The binder covers a patch of short strands and loops on a Bradyrhizobium protein of the septal ring lytic transglycosylase RlpA family, where aromatic side chains lie among glycines and charged residues. Every structure and binding outcome here comes from computation, not experiment.

Target sequence, possibly a single domain: MVVTGIVLLSLSSVAEAHRLSGSATYYGGSDRLCGRRTASGGVLNCAAMTAAQRTLPFGTVLIVQSGGRSLQVTVTDRGPFTGAFLDLSPAAASALGCRCTHRNVTATIVQMGSVA

Starting binder, the first lead: MSVKEYFELVSKEVLDFFKKEIKEGKIIETQSDWEQDGFVAGYILEKKGNDFYLEIYVRSLEKPSKIKAIYKIDENLNVTLLEKKE

Replacements are always in the binder, and each design is compared with the current lead.

The first design combines p.Glu29Arg and p.Asp33Ser. Glu29, in a loop, grazes target Arg37 and Thr38, while Asp33, in the first strand, hydrogen-bonds to the backbone of target Gly29 and Ser30. Predicted binding is weaker. No reliable pose emerges, but serine may be too short for those bonds.

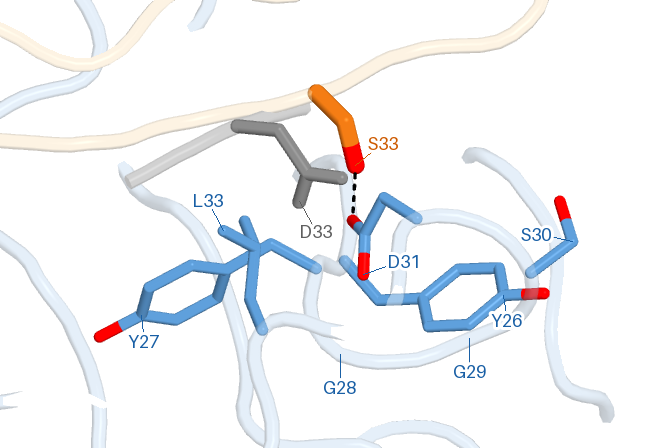
p.Asp33Ser near target Gly29, Ser30 and Leu33, with the old side chain gray, the new orange and the target blue. Dashes in these pictures mark polar contacts in a single prediction; the text counts only contacts that most of the models share.

Next come p.Leu9Met, p.Glu13Tyr and p.Asp33Asn. In the first helix, Leu9 touches target Thr82 and Glu13 forms a salt bridge with target Arg54. The design ranks far lower. Its placement is uncertain, though removing two negative charges could matter.

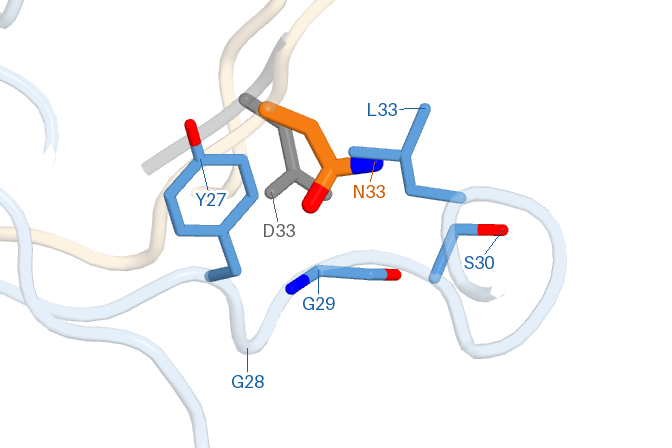
p.Asp33Asn, overlaid on the lead's pose, near target Gly29 and Ser30.

With p.Ser32His and p.Asp33Glu, neighboring strand residues grow, including the serine that hydrogen-bonds to target Tyr27. The predicted effect is strongly negative. The binder finds no settled position, perhaps because of crowding.

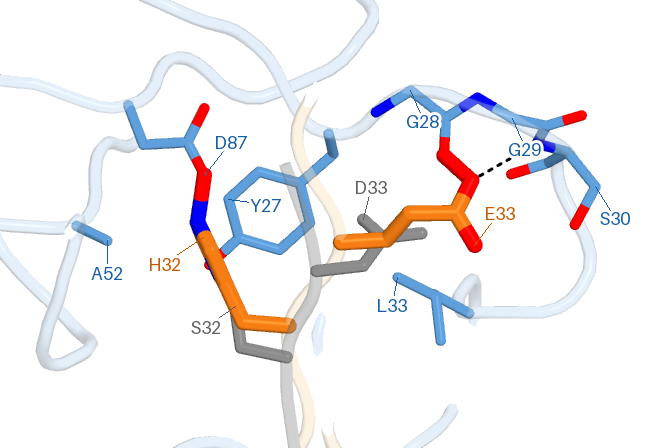
p.Ser32His and p.Asp33Glu near target Tyr27, Gly29 and Asp87.

In the helix, p.Val10Glu and p.Phe17Glu replace a valine against target Thr82 and a ring against target Arg78 and Phe81. This design underperforms in silico. The pose is doubtful, but burying charges in place of hydrophobic groups is usually costly.

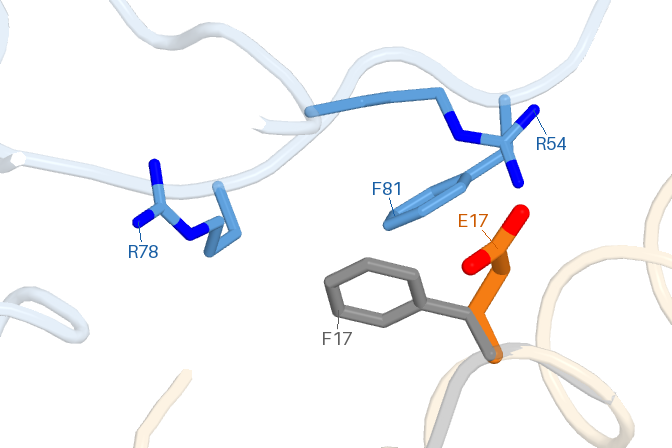
p.Phe17Glu, overlaid on the lead's pose, near target Arg54, Arg78 and Phe81.

Another design pairs p.Glu29Trp with p.Glu35Trp. Glu29 is peripheral, whereas strand residue Glu35 hydrogen-bonds to target Tyr26 and, through its backbone, Thr101. Predicted binding weakens. Two bulky rings may be hard to accommodate, although no dependable structure shows this.

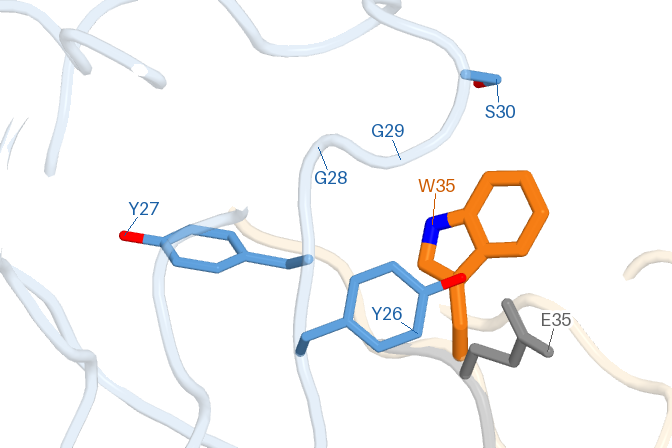
p.Glu35Trp near target Tyr26 through Ser30.

The same glutamate changes in p.Glu35Arg, alongside p.Gln31Val, where glutamine rests against target Leu33 and Arg36. The design ranks higher and becomes the current lead. Val31 keeps those contacts and adds a backbone hydrogen bond with target Arg37, while Arg35 trades target Tyr26 for the Gly28 backbone. Valine's preference for strands may help, but either replacement could be responsible.

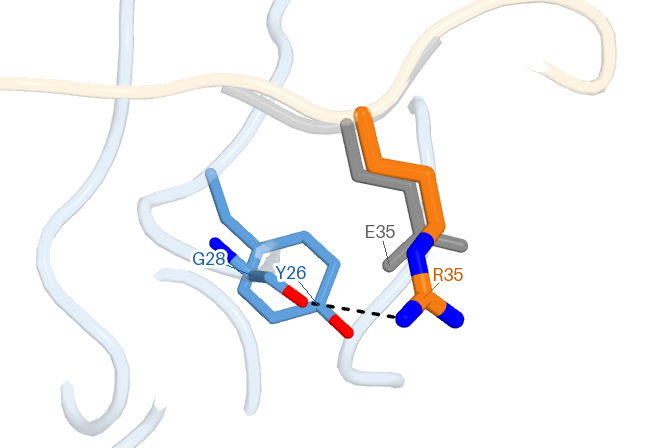
p.Glu35Arg near target Tyr26 and Gly28.

Three replacements follow: p.Phe17Ile, p.Asp33Asn and p.Gln36Leu. Phe17 touches target Arg78 and Phe81, Asp33 now bonds to the backbone of target Gly28 and Gly29, and strand residue Gln36 touches target Thr25. Predicted binding is stronger, and all three carry forward. Ile17 meets target Arg54 and Phe81, Asn33 hydrogen-bonds to target Asp31, and Leu36 extends to target Gly83 and Ala84. Added hydrophobic contact and a neutral neighbor for Asp31 are plausible reasons.

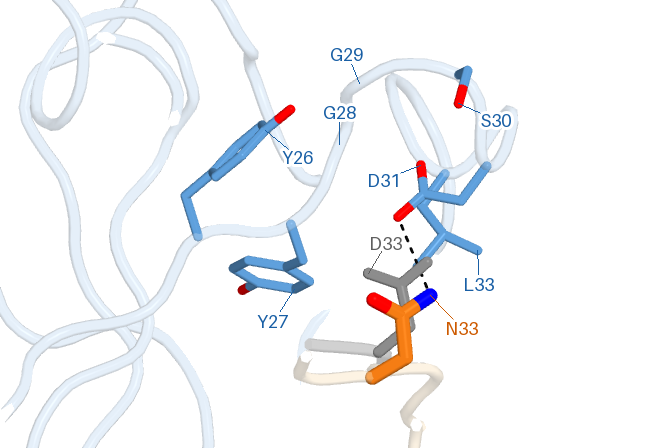
p.Asp33Asn near target Gly28, Gly29 and Asp31.

On this lead, p.Ile17Phe restores the ring beside target Phe81, and p.Thr30Met replaces a strand threonine that touches target Ala39 and hydrogen-bonds to Asp77. The design ranks much lower. Its pose is unresolved, but methionine has no hydroxyl for that bond.

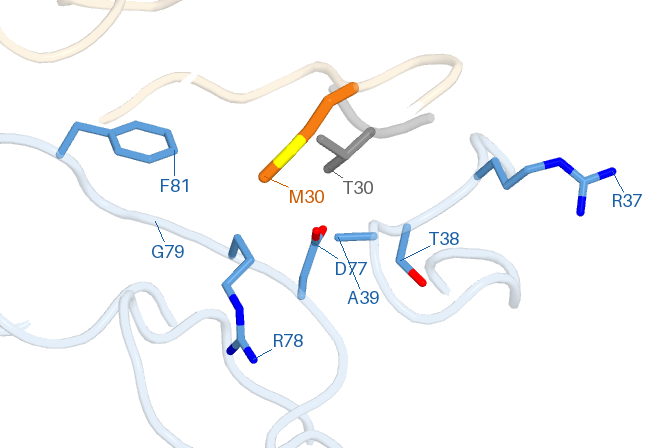
p.Thr30Met near target Ala39 and Asp77.

Then p.Thr30Met is paired with p.Asn33His, changing the residues bonded to target Asp77 and Asp31. Predicted binding is far weaker. No trustworthy complex results, and suspicion falls on the recurring methionine.

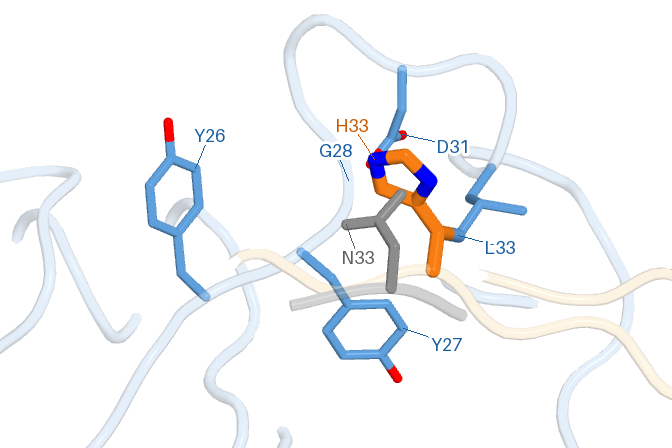
p.Asn33His near target Tyr27, Asp31 and Leu33.

The combination of p.Leu9Lys, p.Ile17Phe and p.Thr30Ala alters contacts with target Thr82, Phe81 and Asp77, respectively. It underperforms heavily in silico. Lys9 still touches target Thr82 and Phe17 adds Arg78, but Ala30 makes no lasting contact, and binder Phe18 and Glu21 lose their hold on target Arg78. Losing the threonine hydroxyl is again a possible cause.

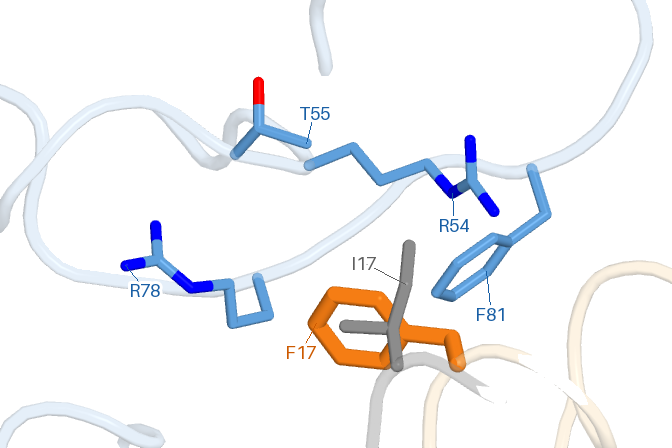
p.Ile17Phe near target Arg54, Arg78 and Phe81.

With p.Glu13Lys and p.Asn33His, the binder's partners for target Arg54 and Asp31 both change. The predicted effect is sharply negative. Placement is unreliable, though lysine could repel the arginine that glutamate attracted.

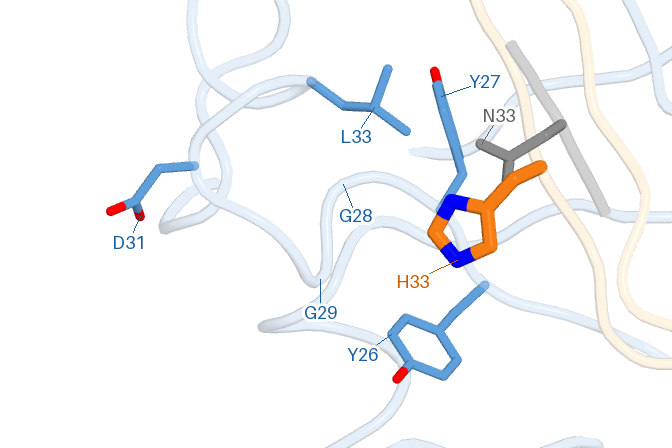
p.Asn33His near target Gly28, Asp31 and Leu33.

Next, p.Asn33His accompanies p.Leu36Ala, which shortens the side chain lying across target Thr25, Gly83 and Ala84. This ranks far lower. The model offers no firm pose, but alanine probably leaves that patch uncovered.

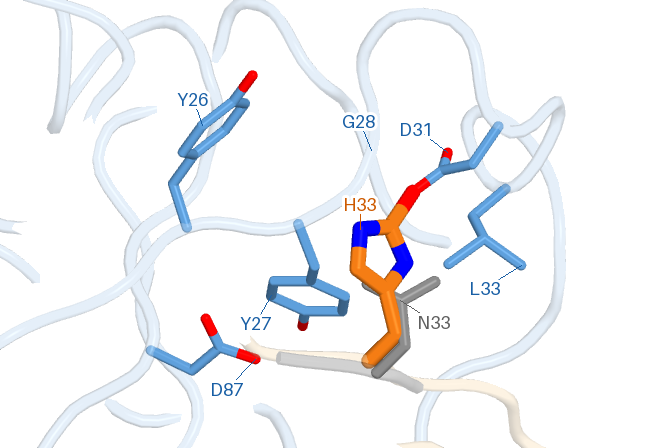
p.Asn33His near target Tyr26, Asp31 and Asp87.

Elsewhere, p.Tyr6Phe removes a helix hydroxyl bonded to the backbone of target Thr82, and p.Glu29Pro replaces a glutamate now salt-bridged to target Arg37. Predicted binding is much weaker. The arrangement is uncertain, but neither new side chain can supply the old polar interaction.

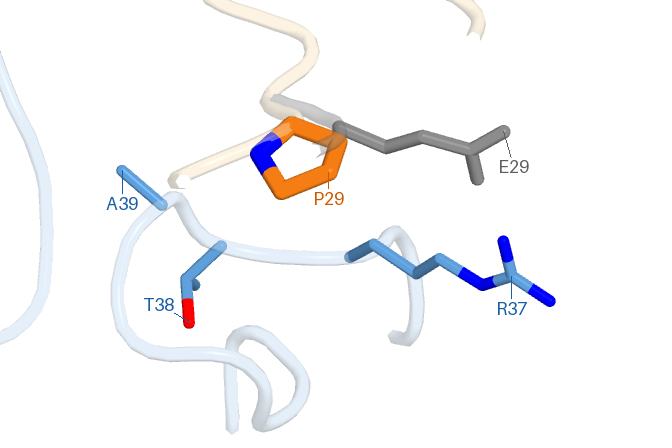
p.Glu29Pro, overlaid on the lead's pose, near target Arg37, Thr38 and Ala39.

Tryptophans enter through p.Leu36Trp, beside target Gly83 and Ala84, and p.Tyr43Trp, where a second-strand tyrosine bonds to the backbone of target Arg78. The design falls far below the lead in silico. Trp36 reaches target Ser23 and Arg103, but Trp43 touches Arg78 without the hydrogen bond. Binder Thr30 and Ser32 also lose their bonds to target Asp77 and Asp87, suggesting that the added bulk shifts the strand.

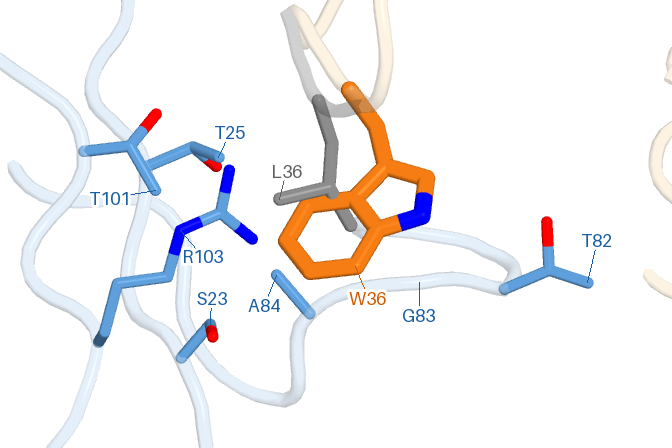
p.Leu36Trp near target Ser23, Gly83, Ala84 and Arg103.

Together, p.Thr30Met and p.Ser32Ala remove the hydroxyls facing target Asp77 and Asp87. The predicted effect is strongly negative. No clear pose remains, consistent with these bonds anchoring the strand.

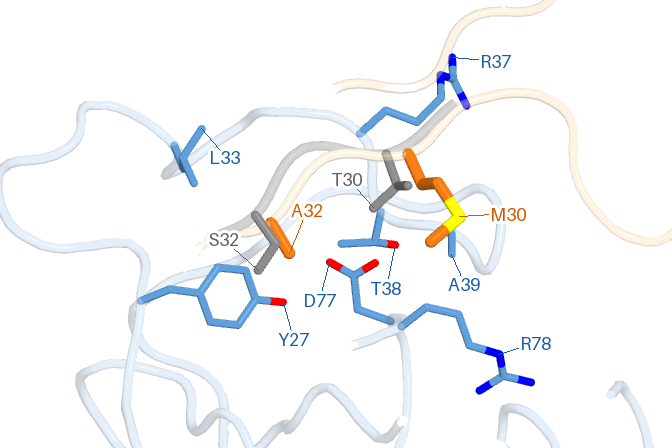
p.Thr30Met and p.Ser32Ala near target Tyr27, Ala39 and Asp77.

Another design carries p.Glu21Phe, p.Lys26Ile and p.Trp34Leu. Helix residue Glu21 pairs with target Arg78, loop residue Lys26 brushes target Ala39, and strand residue Trp34 lies against target Thr25, Pro80 and Phe81. It ranks much lower. With the geometry in doubt, the lost salt bridge and the lost ring are both candidates.

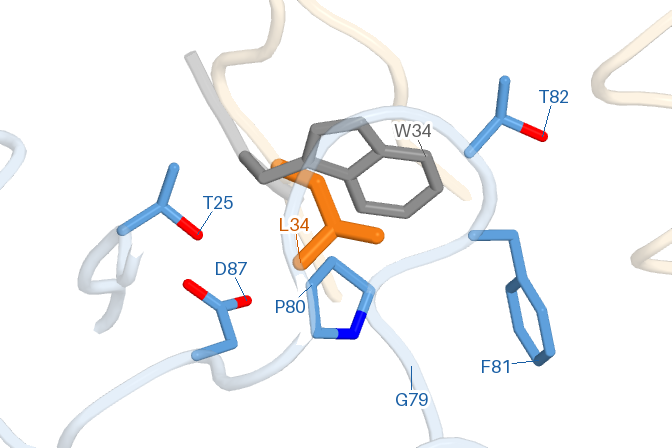
p.Trp34Leu, overlaid on the lead's pose, near target Thr25, Pro80 and Phe81.

In p.Glu13Phe and p.Arg35His, rings replace a glutamate bonded to target Arg54 and Thr82 and an arginine whose backbone meets target Thr101. Predicted binding is far weaker. The complex is poorly defined, but phenylalanine cannot reproduce the glutamate's polar contacts.

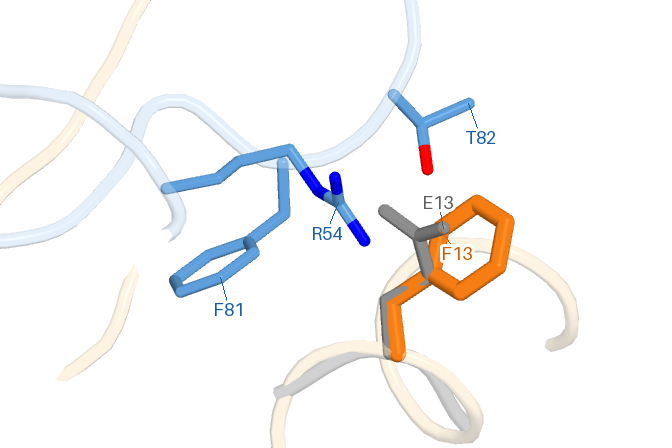
p.Glu13Phe, overlaid on the lead's pose, near target Arg54, Phe81 and Thr82.

Now p.Ile17Phe joins p.Asn33His, changing the isoleucine against target Arg54 and Phe81 and the asparagine bonded to target Asp31. This design outperforms the lead by a wide margin in silico and replaces it. Phe17 spans target Arg54, Arg78 and Phe81, His33 rests against Asp31, and binder Val10 and Glu13 regain contact with target Thr82. Glu13 loses its salt bridge, so that pairing appears dispensable. The broader ring may seat the helix better, though neither replacement is tested alone. Their earlier poor showings probably reflect the accompanying replacements or the need for both together.

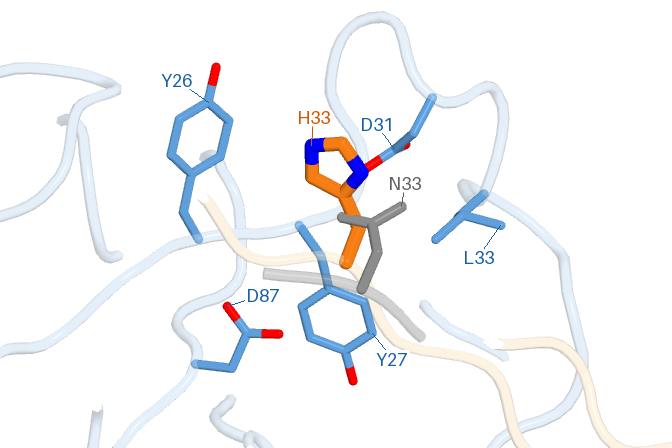
p.Asn33His near target Tyr27, Asp31 and Leu33.

This is the best design overall, with a confidently modelled interface and far stronger predicted binding than the start. It retains p.Gln31Val, p.Asp33His, p.Glu35Arg and p.Gln36Leu, with Phe17 restored.

Final binder: MSVKEYFELVSKEVLDFFKKEIKEGKIIETVSHWRLDGFVAGYILEKKGNDFYLEIYVRSLEKPSKIKAIYKIDENLNVTLLEKKE

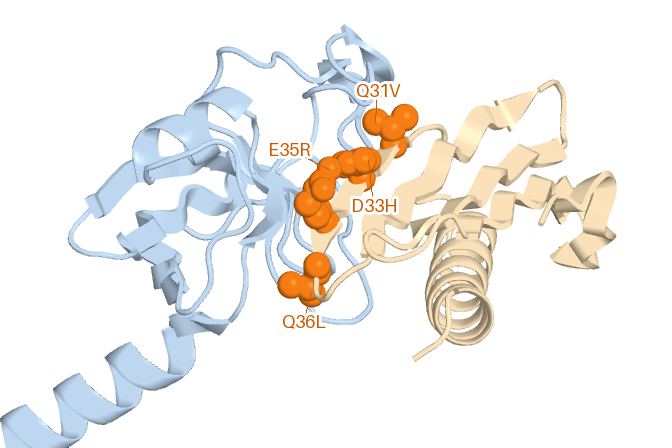
The final complex, with the target pale blue, the binder pale orange and side chains that differ from the start as orange spheres.

For this target, the predictions favor a helix and a strand gathered around its Phe81 and Thr82. Binder Val14, Phe17, Trp34 and Tyr43 surround the phenylalanine with hydrophobic surface, while Tyr6, Leu9, Val10 and Glu13 meet the threonine. Along the strand, they favor small hydroxyl side chains at binder positions 30 and 32 for target Asp77 and Asp87, valine at 31, histidine at 33 alongside Phe17, arginine at 35 and a medium-sized hydrophobic residue at 36. Binder Asp37 and Glu46 supply negative charges for target Arg103 and Arg36.

Because replacements always come in groups, the cautions are inferences. Avoid removing the strand hydroxyls, putting charge at binder position 17, shrinking Trp34, or swapping Leu36 for something much smaller or larger. Keep Glu13 and Glu29 as well, since every design that replaces either has weaker predicted binding.